Scientist: A tryptophan sits on a target helix at this site, among nonpolar side chains and close to a loop. The target is a P27 family phage terminase small subunit from Holdemania, and its partner is a 65-residue minibinder.

Target sequence: MKKAGYKKKIIAACEQAGTYRPFFDEPINQLAEIMELRETAMKQFKKSGSKSVIVKATPSGPVPIKNPELSLIDNLTRTALSYWRDLGLTPSGLKKIDEKSMKQKKKSVLAEALNGF

Starting binder: SDDDEIALLNMQLMGHEMIHDLYMLKLLQMDDDDEDLEYAKQKARNALKGIKAYKRKIREAKAAQ

Computed backbone of the complex, before any changes:
């Protein structure tokens, strides 16, 4: 999926959740780019054989190293989920902070989105 | 719109898929005695439950349209 496709999906989800604001356009654009980059890195990792260790040529001969795609995917995923949380879209975050005994801490969907909850 | 209702559900599904991918890749890198092994397994299991739950919700939402 291209960046523009991700962007459309993120905007639609934010609108449904009632959290969309025009000044979120830059964070939404960044999240869409990160998700496209993550998808590309995942595809490259699978295409190259899904190996956690690869061989790097050195002057002293070949040495095993951690596949750099794994660190890239880790960083992109964690960054994307952080944006997801900031936009009010986290898959598990709403359940964690939606404690009925706490009355969701004076929840207003729009006000809480602006305040980060 | 009905498309808007499914949009949030699809985003939630995608989030669980990303978390599942993340922890499956972490498990690939862990030794059997890694102190975080059970935590990573639990996170992957929870993400998989979320994937199944949101796929069901999307099917139900589409059927109600």

Colleague: That is the target's Trp84, and the binder's first helix lies across it. All the structures here are computed, and the outcomes come from evaluating their interfaces rather than from measurement. Each variant makes substitutions in the binder and is compared with the parent, the best design so far.

Scientist: Binder Ile19 rests against target Leu81. What does Ile19→Met do?

Colleague: Predicted affinity decreases. Methionine still meets Leu81, but binder Gln12 loses its hydrogen bond to the backbone of target Leu89. The longer, more flexible side chain may fit less neatly.

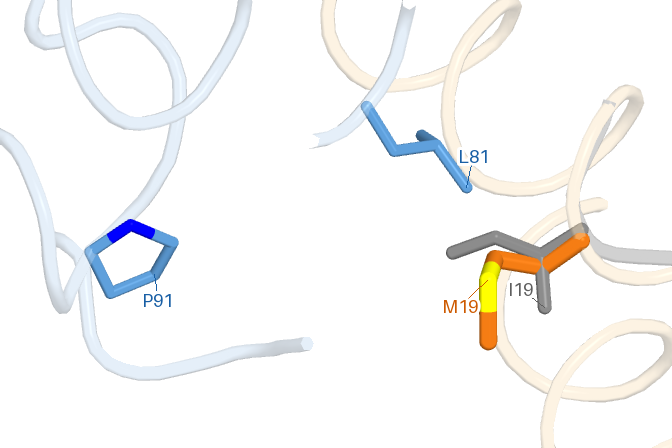
Ile19→Met near Leu81 and Pro91, with the old side chain gray, the new one orange and target residues blue. Throughout, dashed lines are the polar contacts of just the one model drawn; the description keeps to bonds found in a majority of the models.

Scientist: And Lys26→Arg/Tyr54→Trp? Lys26 forms a salt bridge with target Asp74, while Tyr54, on the second helix, has no lasting partner.

Colleague: Computed binding stays about level, so the parent stands. Arginine keeps the bridge but lies near target Arg78, another positive charge, and Trp54 finds no regular contact.

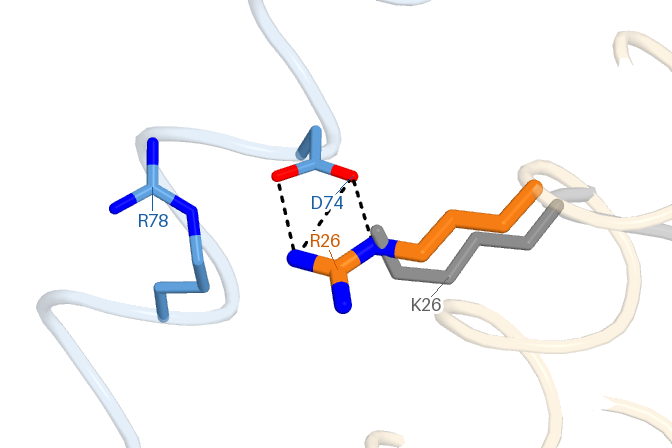
Lys26→Arg beside target Asp74 and Arg78.

Scientist: What about Leu8→Gln/Asp21→Ser/Leu28→Phe? Leu8 touches target Gln16 and Ala17, Asp21 pairs with target Arg38 beside Met42, and Leu28 meets target Phe45 and Ser52.

Colleague: This variant is predicted to destabilize the complex severely. Its placement is too uncertain to describe new contacts. Removing both a nonpolar side chain and a salt bridge could be costly, but the effects can't be separated.

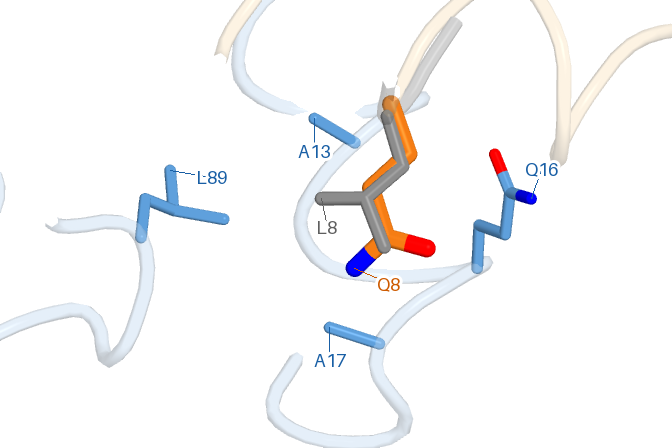
Leu8→Gln, overlaid on the parent's pose, near target Ala13, Gln16, Ala17 and Leu89.

Scientist: Take Ala7→Ile/Leu25→His. Ala7 touches target Ala12, and Leu25 sits among target Phe45, Leu70 and Ile73.

Colleague: Computed binding goes down sharply, again without a reliable pose. Polar histidine may suit that oily patch poorly, though the added bulk at position 7 could also matter.

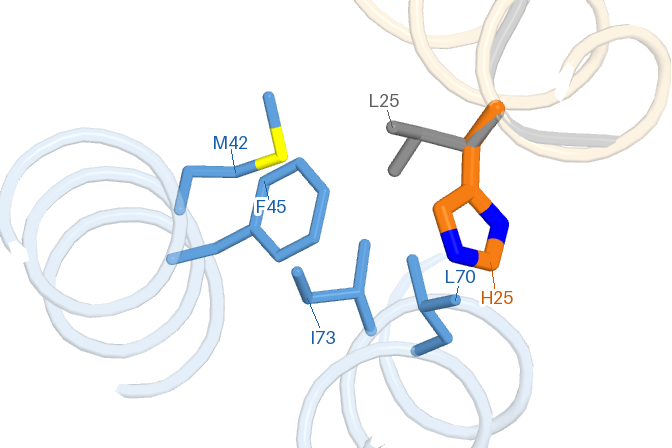
Leu25→His, overlaid on the parent's pose, among target Met42, Phe45, Leu70 and Ile73.

Scientist: How does His16→Phe/Ile19→Val fare? His16 has no consistent contact, and Ile19 lies against target Leu81.

Colleague: Predicted affinity increases, and this becomes the parent. The pose shifts, with Phe16 against target Pro91 and Val19 still on Leu81. Binder Met11 gains a backbone hydrogen bond to target Trp84, while binder Gln12 trades its bond to target Leu89 for contact with Pro91. Aromatic rings often stack well on proline, which may help, but either substitution could contribute.

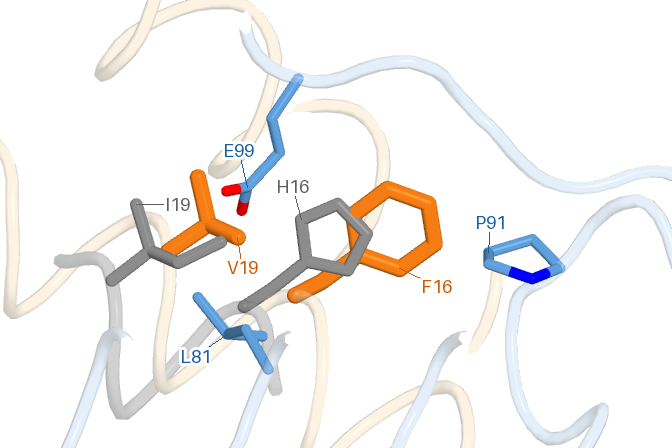
His16→Phe/Ile19→Val with target Leu81, Pro91 and Glu99.

Scientist: Binder Met14 now touches target Met35 and Trp84. What happens with Met14→Ser?

Colleague: Computed binding goes down. Serine only grazes Trp84, and is probably too short and polar to cover the ring as methionine does.

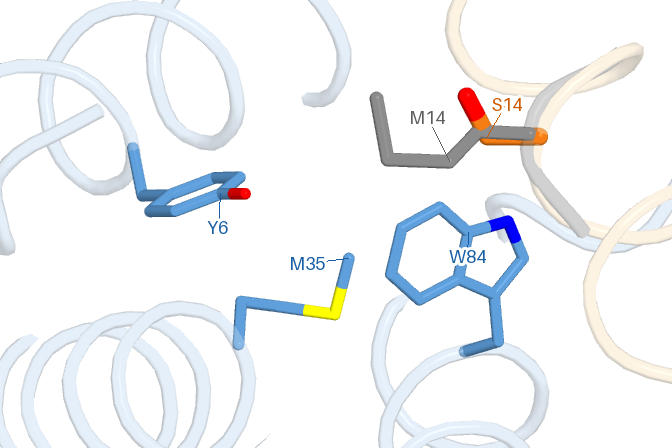
Met14→Ser near target Tyr6, Met35 and Trp84.

Scientist: And Asp4→Asn, early in the first helix, where aspartate just brushes target Gln16?

Colleague: It is predicted to stabilize the complex and is carried forward. Asn4 settles against target Ala12 and Gln16, although binder Leu8 loses its backbone hydrogen bond to Gln16. A neutral amide may be easier to hold against this surface, with the target's acidic Glu15 nearby.

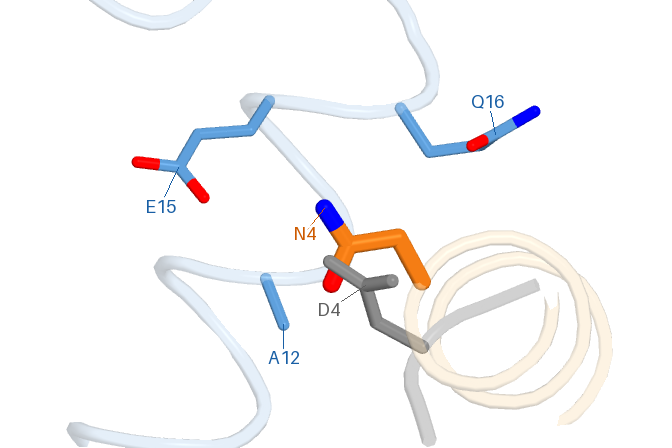
Asp4→Asn beside target Ala12, Glu15 and Gln16.

Scientist: What does Asn4→Asp/Phe16→His do? Asn4 has those contacts, and Phe16 lies on target Pro91.

Colleague: Predicted affinity decreases greatly. Asp4 hardly reaches Gln16, His16 meets target Phe117 instead of Pro91, and binder Met18 loses target Ala80 and Leu81. Only Val19 distinguishes this variant from the start, which suggests that valine alone doesn't account for the gains.

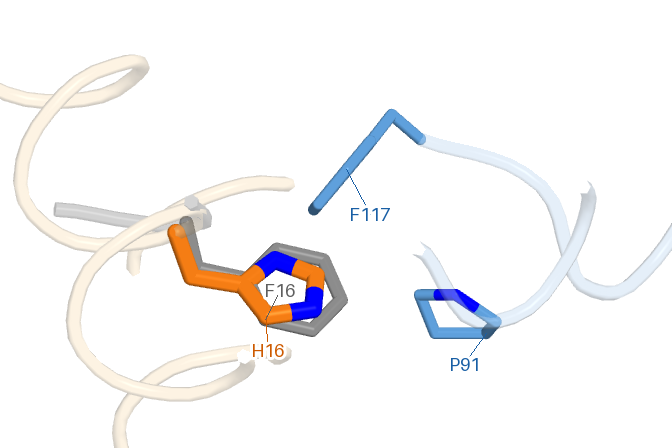
Phe16→His with target Pro91 and Phe117.

Scientist: Consider Ala7→Leu/Leu8→Ile/Lys26→Phe. Ala7 meets target Ala12, Leu8 covers target Ala13, Gln16 and Ala17, and Lys26 is now near target Arg78.

Colleague: Together they are predicted to destabilize the complex. The binder shifts: Leu7 adds target Ala13 and Phe26 reaches target Leu110, but Ile8 misses Ala17 and binder Leu25 leaves target Leu70. The new contacts apparently don't repay the disturbed packing.

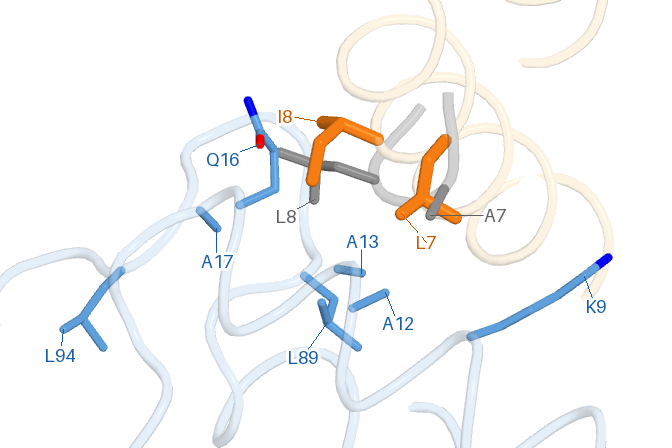
Ala7→Leu/Leu8→Ile near target Ala12, Ala13, Gln16 and Ala17.

Scientist: What of Asn4→Asp/Phe16→His/Asn46→Asp? Asn4 touches target Ala12 and Gln16, Phe16 touches target Pro91, and Asn46, on the second helix, has no regular partner.

Colleague: Computed binding goes down. Asp4 makes a backbone hydrogen bond to Gln16, His16 meets target Pro91 and Leu94, and Asp46 stays free. Keeping Pro91 covered might explain why the loss is milder than with the two reversions alone.

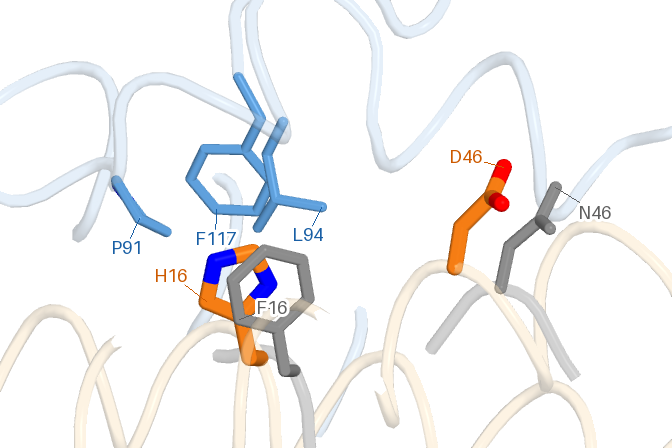
Phe16→His/Asn46→Asp with target Pro91, Leu94 and Phe117.

Scientist: And Asn46→Asp by itself, at that unengaged position?

Colleague: Predicted affinity is essentially unchanged, and the parent stays. Aspartate makes no lasting contact either, so the target probably feels little difference.

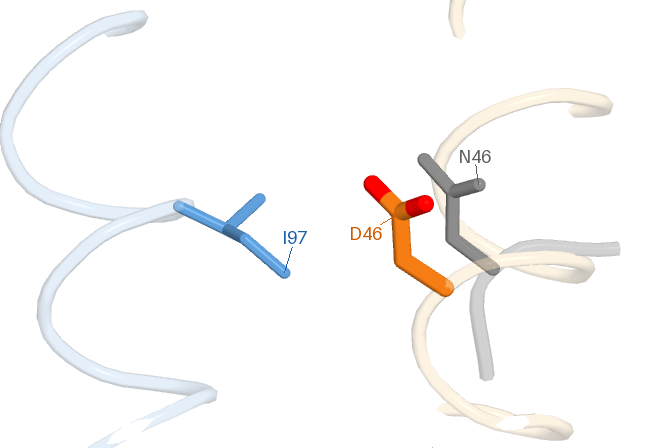
Asn46→Asp with target Ile97.

Scientist: How about Leu8→Ala/Gln12→Glu/Leu25→Phe? Leu8 covers target Ala13, Gln16 and Ala17, Gln12 skims target Trp84 and the Leu89 to Pro91 loop, and Leu25 occupies the target's Phe45 patch.

Colleague: Predicted affinity decreases steeply. In a shifted pose, Ala8 keeps only Gln16, Glu12 grazes Leu89, and binder Phe16 leaves Pro91, although Phe25 holds its patch and adds target Met42. Lost packing, the new charge or the larger ring could each be responsible.

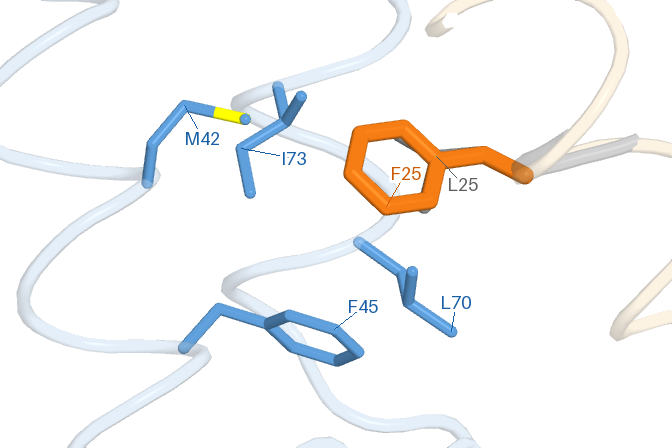
Leu25→Phe, with the parent overlaid on the new pose, among target Met42, Phe45, Leu70 and Ile73.

Scientist: What follows from Gly15→Gln/Leu22→Tyr/Leu25→Ile? Gly15 scarcely reaches target Leu81 and Trp84, Leu22 lies along target Asp74, Thr77 and Arg78, and Leu25 is in its usual patch.

Colleague: Computed binding goes down a long way. Gln15 meets target Leu81, Trp84 and Thr90, Tyr22 and Ile25 keep the old partners, and binder Leu28 loses target Phe45. Those contacts don't explain so large a drop.

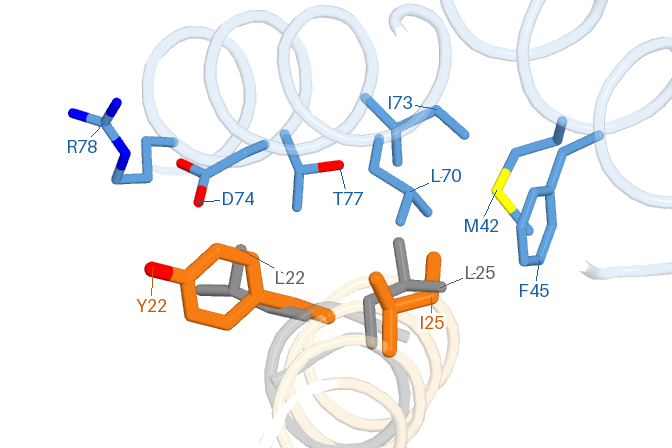
Leu22→Tyr/Leu25→Ile near target Phe45, Leu70, Ile73, Asp74, Thr77 and Arg78.

Scientist: Binder Ala7 sits against target Ala12. What does Ala7→Tyr give?

Colleague: Predicted affinity decreases, even though tyrosine keeps Ala12 and adds target Lys9. Space may be limited here, which would also fit the variants carrying isoleucine or leucine at this position.

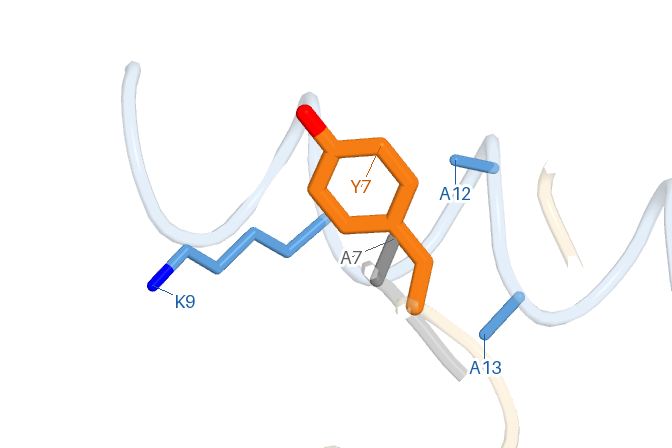
Ala7→Tyr beside target Lys9, Ala12 and Ala13.

Scientist: And Glu5→Lys/Asn46→Asp? Glu5 has a backbone hydrogen bond to target Gln16, while Asn46 is free.

Colleague: Computed binding holds about steady, so neither is kept. Lys5 only brushes Gln16 and Asp46 has no partner, suggesting that charge matters little at these positions.

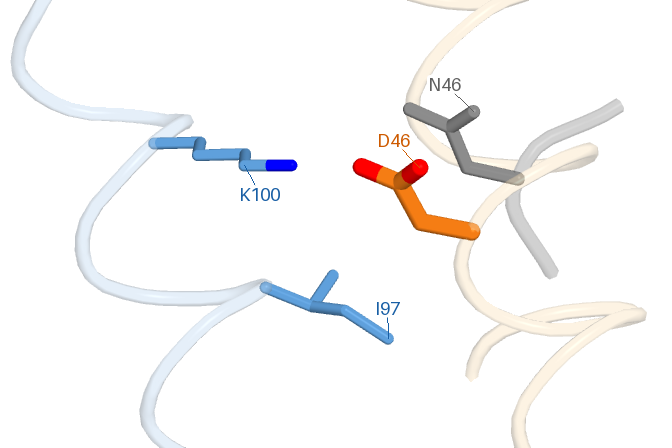
Asn46→Asp with target Ile97 and Lys100.

Scientist: What about Glu5→Lys/Gly15→Phe/Lys43→Gln? Glu5 has that same bond, Gly15 grazes target Leu81 and Trp84, and Lys43, on the second helix, has no lasting contact.

Colleague: This variant is predicted to stabilize the complex and becomes the parent. Phe15 nestles among target Leu81, Trp84, Thr90, Pro91 and Leu94, and binder Gln12 gains a hydrogen bond to Thr90's backbone. Lys5 skims Gln16 and Gln43 stays free. The ring filling space that glycine leaves empty is a plausible reason, though no variant isolates it.

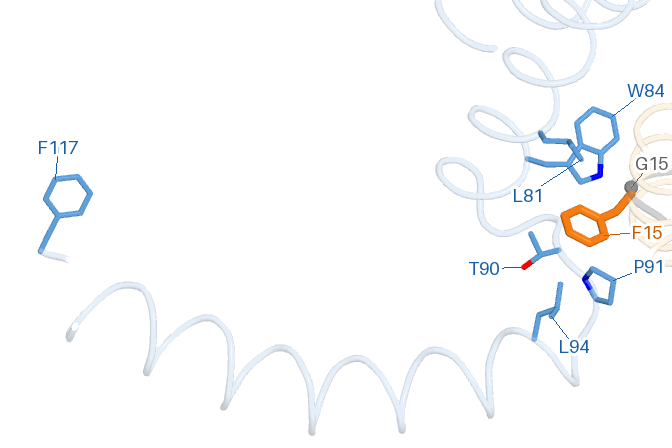
Gly15→Phe among target Leu81, Trp84, Thr90, Pro91 and Leu94.

Scientist: How does Asp2→Arg/Asn4→Gln/Phe15→Gly compare? Asp2 has no regular partner, Asn4 touches target Ala12 and Gln16, and Phe15 occupies that hollow.

Colleague: Computed binding goes down. The pose shifts, Arg2 stays free, Gln4 keeps only Gln16, and Gly15 makes just glancing contact. Binder Gln12 also loses its bond to target Thr90. This fits a benefit from filling the hollow, although the other substitutions may share the cost.

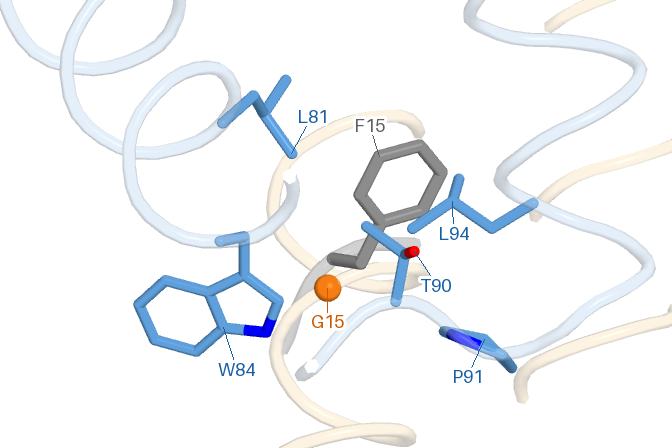
Phe15→Gly among target Leu81, Trp84, Thr90, Pro91 and Leu94.

Scientist: And Phe16→Val/Asp21→Ile? Phe16 rests on target Pro91, while Asp21 bridges to target Arg38 and touches Met42.

Colleague: Predicted affinity decreases. Val16 meets target Phe117 instead of Pro91, Ile21 keeps Met42 but cannot form the salt bridge, and binder Leu28 loses target Phe45. Either the missing ring or the missing charge could explain it.

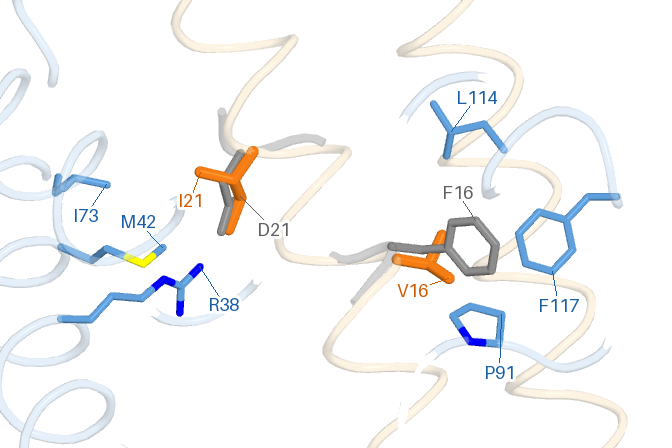
Phe16→Val/Asp21→Ile near target Arg38, Met42, Pro91 and Phe117.

Scientist: Which design comes out best overall?

Colleague: The one carrying Asp4→Asn/Glu5→Lys/Gly15→Phe/His16→Phe/Ile19→Val/Lys43→Gln. Its computed binding is far above the starting design's, and its interface is predicted with confidence.

Final binder: SDDNKIALLNMQLMFFEMVHDLYMLKLLQMDDDDEDLEYAKQQARNALKGIKAYKRKIREAKAAQ

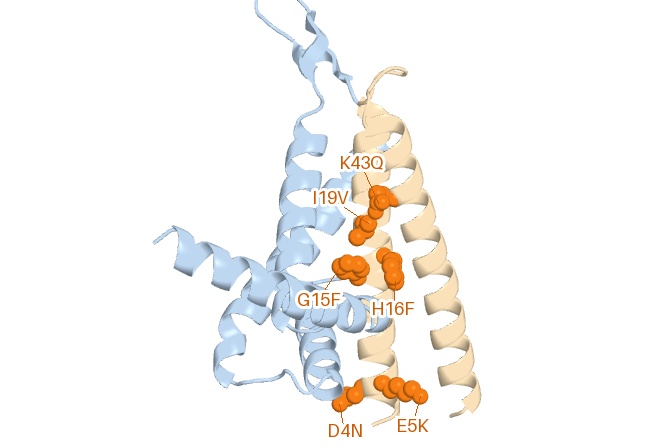
The whole final complex, with the target pale blue, the binder pale orange and side chains that differ from the start as orange spheres.

Scientist: So what does this target want from a binder?

Colleague: The predictions favor a long, mostly nonpolar helical face. At its center, binder Met11, Met14, Phe15 and Met18 gather around target Trp84, with binder Phe16 on target Pro91 and a compact Val19 on target Leu81. Leucines extend the face, at binder position 8 near target Ala13 and Ala17, at 22 along target Thr77, and at 25 and 28 around target Phe45.

Around that core they favor a neutral asparagine at binder position 4 and a small alanine at 7. The best design also has polar links from binder Asp21 to target Arg38, binder Gln12 to the backbone of target Thr90, and binder Gln29 to target Lys66.

They disfavor a bulky ring at 7, a small polar residue at 14, methionine at 19 and aspartate at 4. Every variant replacing binder Leu8, Asp21 or Leu25 also loses predicted affinity, though always alongside other substitutions, so keeping those residues is the cautious choice.